# Tuning a nanobody against a TIGR04076 family protein

The site on this TIGR04076 family protein poses a problem of mixed chemistry. Its strands and loops place leucine, valine and tryptophan among lysines and acidic residues, so a binder has to cover greasy surface while accommodating the charges beside it.

The target sequence: MANEILAVEAKVLSQKGSCALGHKVGDVVKFTEYGVEGQICIHALYSMLPAVFAMLFDAHFPWLDNPDVKTHACPDAHNPVVFEISRIRKA

The starting nanobody, 117 residues long: EVQLVESGGGLVQTGGSLRLSCTASGSISDLFHMGWYRQVPGTQYELVAGILDDGETNYEDSVKGRFTISRDNAKNTLYLQMNSLKPEDTGMYYCAGVEEGSDRLSWGQGTQVTVSS

In silico complex, binder last:
């Protein structure tokens, strides 16, 4: 059985071209039911929140082989920042 | 659907080395991102090392300087060279990859790495 979900993290996997916020590969944003820790482009935030919210509360998206890890591209059609979104679990 | 198969895991003493391999059913050059994840059962999957289609790499802080990810398109294989292994590196190691535009990672079945003190 999987341990309790403590948070969801978005980590920058890829940043090509220029990013207005200055996101860098490896940057991490942490989500809990109490808030958001770290900086994230508002467009990326808006676009990922439905998935983040669902993952905080144990959603199993039917197209994912592993429900704990997915990727997400921000809405910038030209220079998207790509994030890894993953569940963080109690040790 | 890309199928990934890992190999190279095993039991090794602290300070030892292992080289993991991941072979794909399709061409790995089509994968935008490939990476090695590790998990202790019940806990989260941790991205240990990643490599993009342009060759850019990223590493978990705890493995920087000890682990090296590489890909060989001619052999259709992703590698993880693990040096200076520590007991905390123990876990199941998975090869994973995703095509551009997809949010679905393809996962291997995993290979066990056990580092004894």
């Amino acid at each position: 059985m999987a341990n309790e979900i403590l948070a969801v993290e978005a980590k920058v996997l890829s940043q090509k071209g220029s990013c207005a916020l200055g996101h860098k590969v490896g940057d991490v944003v942490k989500f809990t039911e109490y808030g958001v820790e770290g900086q994230i482009c508002i467009h990326a935030l808006y676009s990922m929140l439905p998935a983040v919210f669902a993952m905080l509360f144990d959603a199993h998206f039917p197209w994912l082989d592993n429900p704990d890890v997915k990727t997400h591209a921000c809405p910038d059609a030209h220079n998207p920042v790509v994030f890894e979104i993953s569940r963080i679990r109690k040790a | 659907e890309v199928q990934l198969v890992e190999s190279g895991g095993g039991l090794v003493q602290t300070g030892g080395s292992l080289r993991l391999s991941c072979t794909a059913s399709g061409s790995i050059s089509d994968l935008f991102h490939m990476g090695w994840y590790r998990q202790v059962p019940g806990t989260q999957y941790e991205l240990v090392a990643g490599i993009l289609d342009d060759g850019e790499t990223n590493y978990e802080d705890s493995v920087k300087g000890r682990f090296t990810i590489s890909r060989d398109n001619a052999k259709n294989t992703l590698y993880l060279q693990m040096n200076s292994l520590k007991p905390e590196d123990t876990g199941m190691y998975y090869c994973a990859g995703v095509e551009e535009g997809s949010d679905r990672l393809s996962w291997g079945q995993g290979t066990q790495v056990t580092v004894s003190s």

Residues are numbered sequentially along each chain, without an antibody numbering scheme. All structures and binding effects here come from computer models, not measurements.

At the start, the nanobody's CDR1 and CDR2 loops lie near target Leu13, Ser14 and Val25, while CDR3 meets the stretch from Trp63 to Thr71. The framework adds contacts of its own. Each variant is built on, and compared with, the baseline, meaning the best design so far.

1. His33Phe in CDR1, together with Asp53Asn in CDR2, is predicted to be beneficial. Phe33 rests against target Leu13 as the histidine did, but offers a fully nonpolar ring, plausibly a better partner for leucine. Asn53 gives up the salt bridge to target Lys16 and only grazes it. Elsewhere, binder Tyr45 picks up target Val69, and binder Leu105 picks up Thr71. This variant cannot divide the credit between the changes, and both enter the baseline.

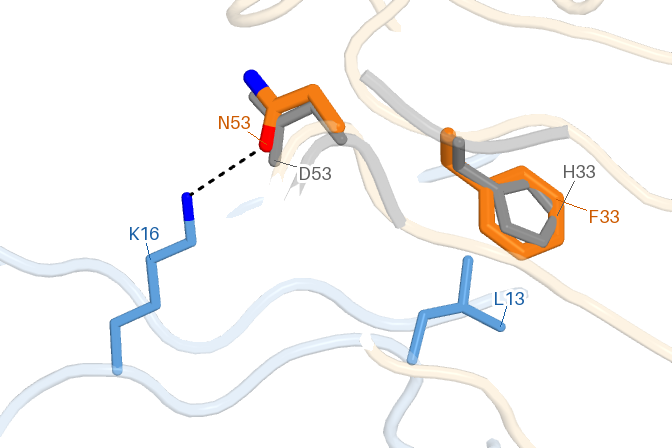
His33Phe and Asp53Asn beside target Leu13 and Lys16, with old side chains in gray, new ones in orange and target residues in blue. The close-ups each come from a single predicted structure, whose polar contacts are dashed; the text goes by what most predictions agree on, which may be fewer bonds.

2. Phe32Arg in CDR1 and Asn53Arg in CDR2 come out far behind in the prediction. The model finds no reliable binding arrangement, so there are no new contacts to read. Phe32 had covered target Ser14 and Val82, and Asn53 sat near Lys16. Losing aromatic packing could hurt, as could bringing a positive charge toward lysine, but neither is tested alone.

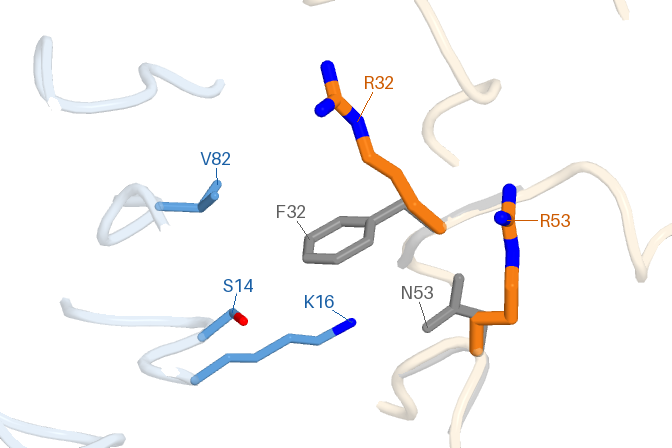
Phe32Arg and Asn53Arg, overlaid on the earlier design's pose, with target Ser14, Lys16 and Val82.

3. The CDR2 change Asn58Ile is predicted to boost binding. Asparagine lay against target Val25 alone, whereas isoleucine also reaches Lys11 and Gly26. A branched hydrocarbon probably suits both the valine and the nonpolar stem of the lysine. Although binder Leu105 loses its contact with target Thr71, Ile58 is carried forward.

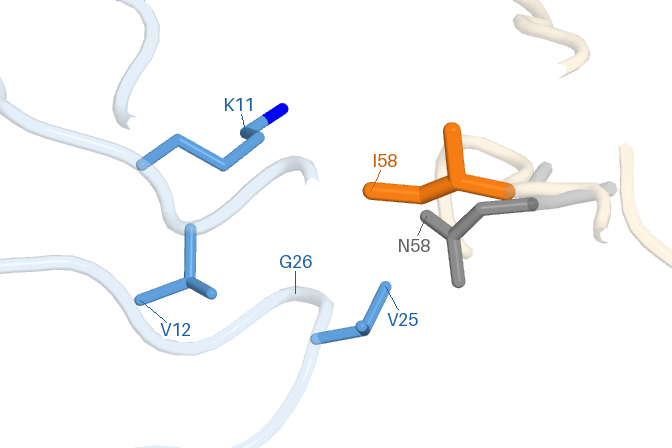
Asn58Ile with target Lys11, Val12, Val25 and Gly26.

4. In CDR3, Arg104Asn comes out ahead in the prediction. Arginine lay against target Trp63 and Leu64, hydrogen-bonded to the Trp63 backbone and formed a salt bridge with Asp65. Asparagine drops the salt bridge and the Trp63 packing, but stays against Leu64 and bonds to the backbones of both Trp63 and Asp65. A short, neutral amide may fit this loop's backbone better than a long, flexible cation. Asn104 joins the baseline.

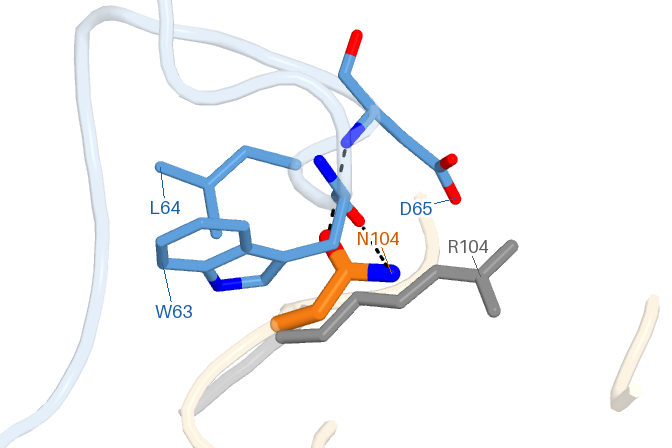
Arg104Asn with target Trp63, Leu64 and Asp65.

5. Ser102His, also in CDR3, is predicted to be neutral. Both residues hydrogen-bond to target Thr71 through the binder's backbone, and the new ring finds no partner. Ser102 stays.

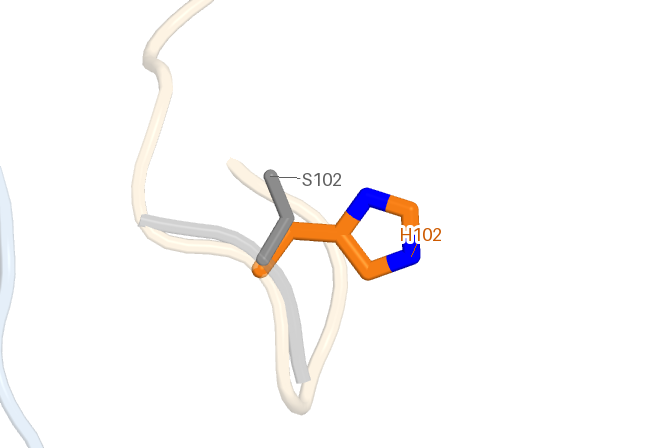
Ser102His, with no target residue close enough to draw.

6. With Leu52Thr in CDR2, predicted binding is about the same. Leucine rested on target Ser14, while the smaller threonine only brushes Leu13 and Ser14. That packing apparently contributes little, and the baseline keeps leucine.

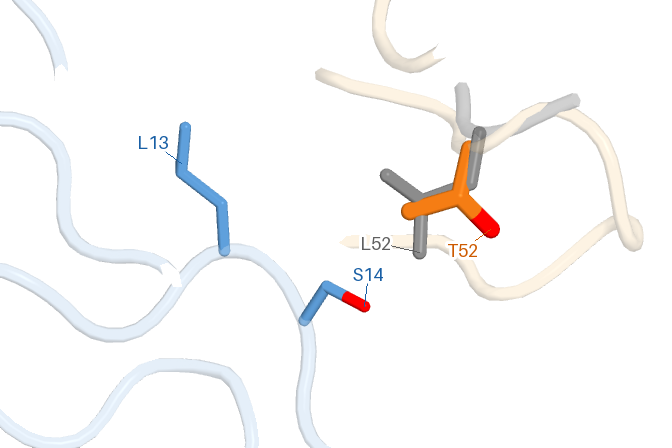
Leu52Thr with target Leu13 and Ser14.

7. Ser102Lys comes out level in the prediction. The backbone hydrogen bond to target Thr71 persists, and the added positive charge makes no contact. The change is not kept.

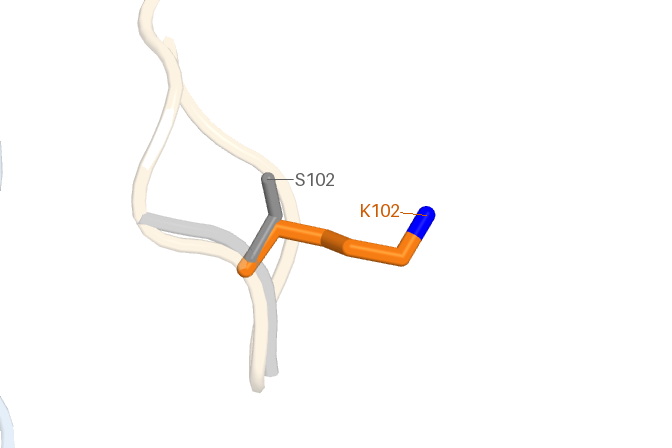
Ser102Lys, with no target residue within drawing distance.

8. Glu56Gly in CDR2 makes little predicted difference. Glutamate only skimmed target Val25, and glycine has no persistent contact at all. The side chain seems dispensable, but removing it gains nothing, so Glu56 remains.

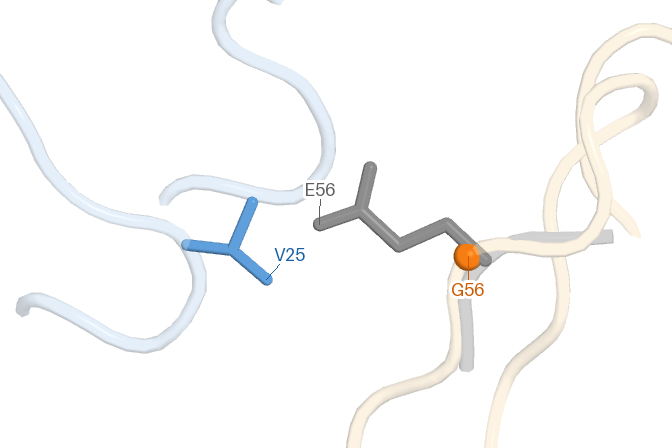
Glu56Gly with target Val25.

9. The prediction for Asp103Glu in CDR3 is neutral. Like aspartate, glutamate lies against target Trp63 and Lys70, hydrogen-bonds to Trp63, forms a salt bridge with Lys70 and pairs backbone to backbone with Thr71. The site appears to accept either length of acid. Asp103 is retained.

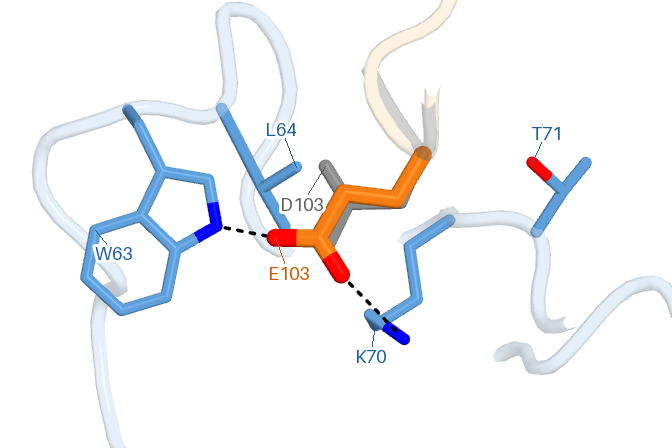
Asp103Glu with target Trp63, Leu64, Lys70 and Thr71.

10. Combining Leu52Ile in CDR2 with Leu105Tyr in CDR3 is predicted to be deleterious. Ile52 trades packing on target Ser14 for a light touch on Leu13 and Ser14. Tyr105 keeps leucine's contacts with target Val69 and Lys70, reaches Thr71 and hydrogen-bonds to Glu84. Binder Glu56 gains contact with target Val25, and binder Val98 and Asp103 with Thr71.

In the framework, however, Tyr37 loses target Val69 and Tyr45 loses Asp68. Since threonine at 52 loosened the same contact harmlessly, the bulky Tyr105 is the likelier cause, though it is not isolated. Neither change is kept.

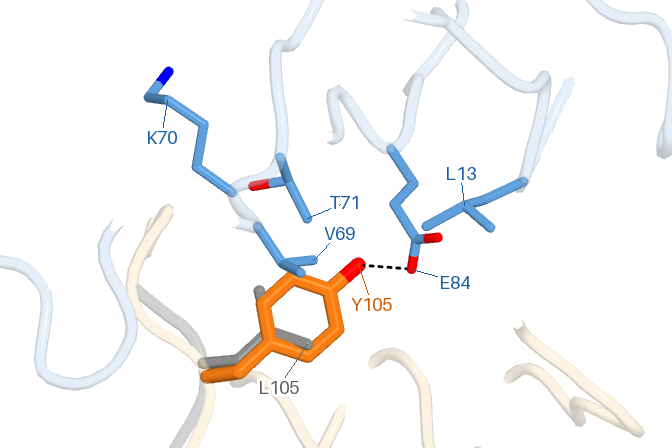
Leu105Tyr with target Leu13, Val69, Lys70, Thr71 and Glu84.

11. Glu56Gln leaves predicted binding essentially unchanged. The amide skims target Val25 just as the acid did, suggesting that charge matters little here. The baseline stands.

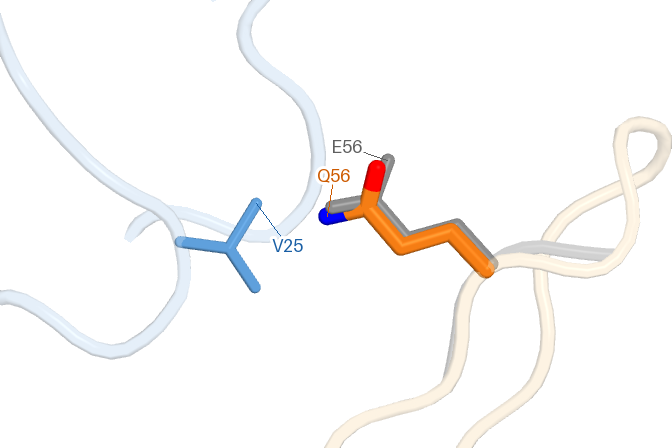
Glu56Gln with target Val25.

12. Val98Tyr in CDR3 is predicted to diminish binding sharply. Valine scarcely reached target Thr71, while tyrosine presses against Thr71 and Val82. Binder Glu56 gains target Val25, and binder Leu105 shifts from Lys70 to Thr71. Meanwhile, binder Phe32 loses Val82, and Asn104 loses its bond to the Trp63 backbone. The large ring seems to take space at its neighbors' expense, and Val98 stays.

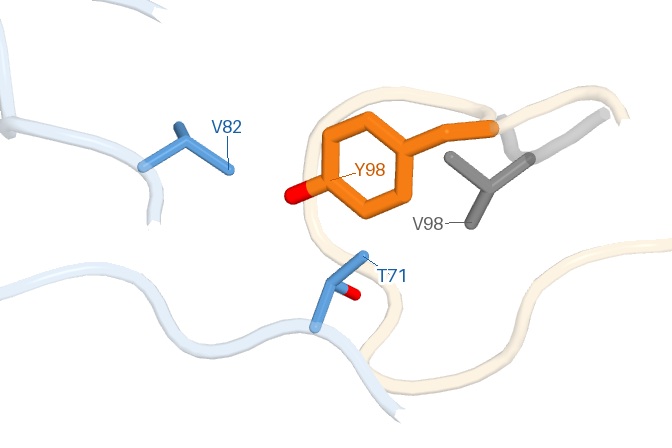
Val98Tyr with target Thr71 and Val82.

13. Glu56Leu comes out behind in the prediction. Leucine settles against target Val25, which glutamate only grazed, and no other contact is lost. That looks favorable, so the contacts do not explain the result. The change is dropped.

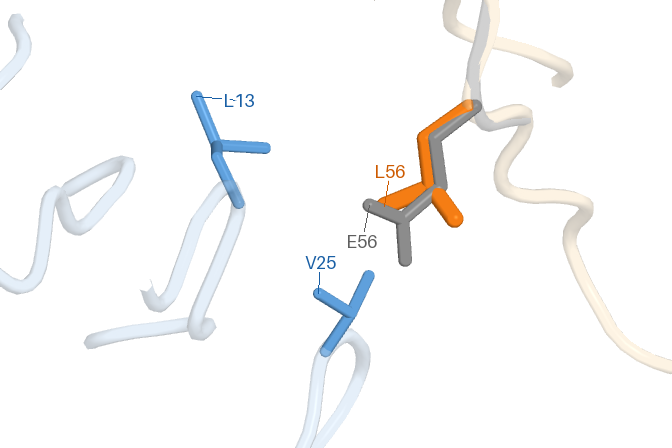
Glu56Leu with target Leu13 and Val25.

14. Together, Ser102Asn and Asn104Asp are predicted to diminish binding. Asn102 keeps the backbone bond to target Thr71. Asp104 lies against target Trp63 and Leu64 and still bonds to the Asp65 backbone, but loses the Trp63 backbone bond and puts a negative charge near Asp65. Binder Asp103 also stops packing against Trp63. Given the tolerance seen at 102, repulsion and lost bonding at 104 are the more probable causes. The baseline keeps neither change.

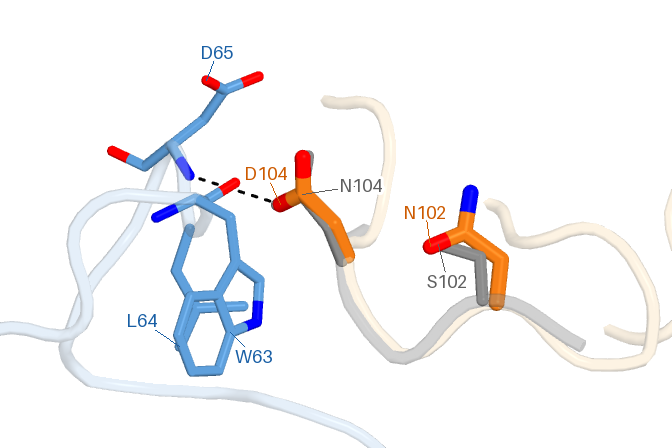
Asn104Asp and Ser102Asn with target Trp63, Leu64 and Asp65.

15. Phe33His, which restores the starting residue, is predicted to be strongly deleterious. Phenylalanine lay against target Leu13, and with histidine the model no longer places the nanobody with confidence. This isolates the value of Phe33 in the current baseline and supports a preference for a nonpolar ring. The starting design did dock with histidine, so the size of the effect may depend on the other changes. Phe33 stays.

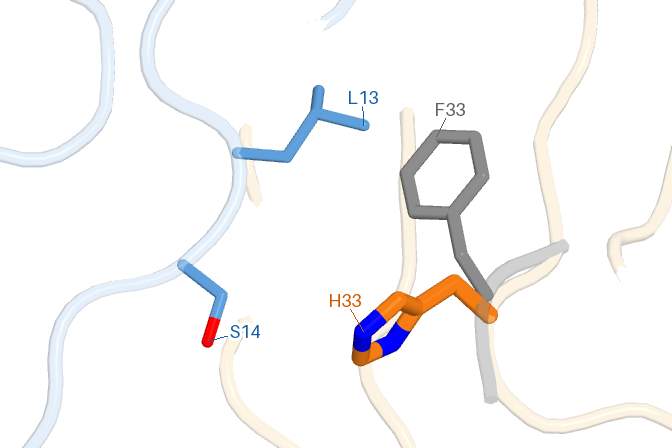
Phe33His, overlaid on the earlier design's pose, with target Leu13 and Ser14.

16. Ser102Glu is predicted to have little effect. The backbone bond to target Thr71 again survives, consistent with a position that works through its main chain whatever the charge of its side chain. Serine remains.

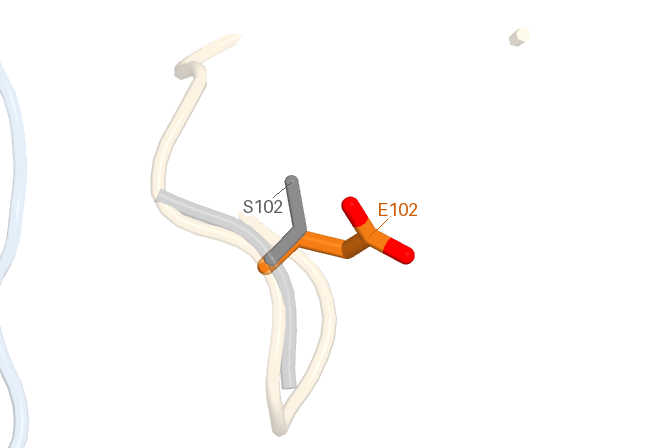
Ser102Glu, with no target residue near enough to show.

The best design overall is variant 4, carrying His33Phe, Asp53Asn, Asn58Ile and Arg104Asn. It comes out far ahead of the starting nanobody in the prediction, and its interface is modelled with confidence.

Its sequence: EVQLVESGGGLVQTGGSLRLSCTASGSISDLFFMGWYRQVPGTQYELVAGILNDGETIYEDSVKGRFTISRDNAKNTLYLQMNSLKPEDTGMYYCAGVEEGSDNLSWGQGTQVTVSS

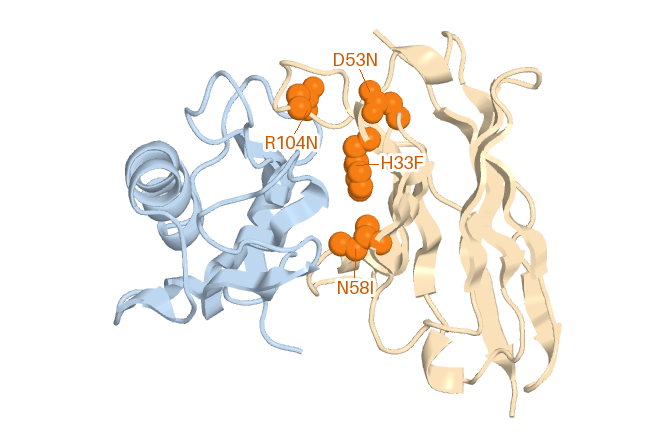
The whole final complex, with the target in pale blue, the binder in pale orange and side chains that differ from the start as orange spheres.

## What this target wants from a binder

The predictions favor nonpolar side chains on the target's greasy patches: binder Phe33 against Leu13, and Ile58 against Lys11, Val25 and Gly26. Binder Phe32 covers Ser14 and Val82, though its contribution is not tested separately.

In CDR3, they favor a neutral amide at 104 to engage the backbone of the target's Trp63–Asp65 loop. Either acid serves at 103, facing target Trp63 and Lys70. Binder Leu105 covers Val69 and Lys70, while position 102 bonds through its backbone and accepts varied side chains.

The framework also carries part of the modelled interface, although no variant alters it. Binder Tyr37, Tyr45 and Trp107 gather around target Val69, Tyr37 hydrogen-bonds to Glu84, and binder residues 42 to 44 meet the target's two ends.

The predictions argue against histidine at binder position 33, tyrosine at 98 and leucine at 56. From paired changes, they also cast doubt on arginines at 32 and 53, tyrosine at 105 and aspartate at 104. Extra contacts alone are a poor guide here: the best predicted design gives up salt bridges present at the start, and added bulk can disturb the neighbors that already fit.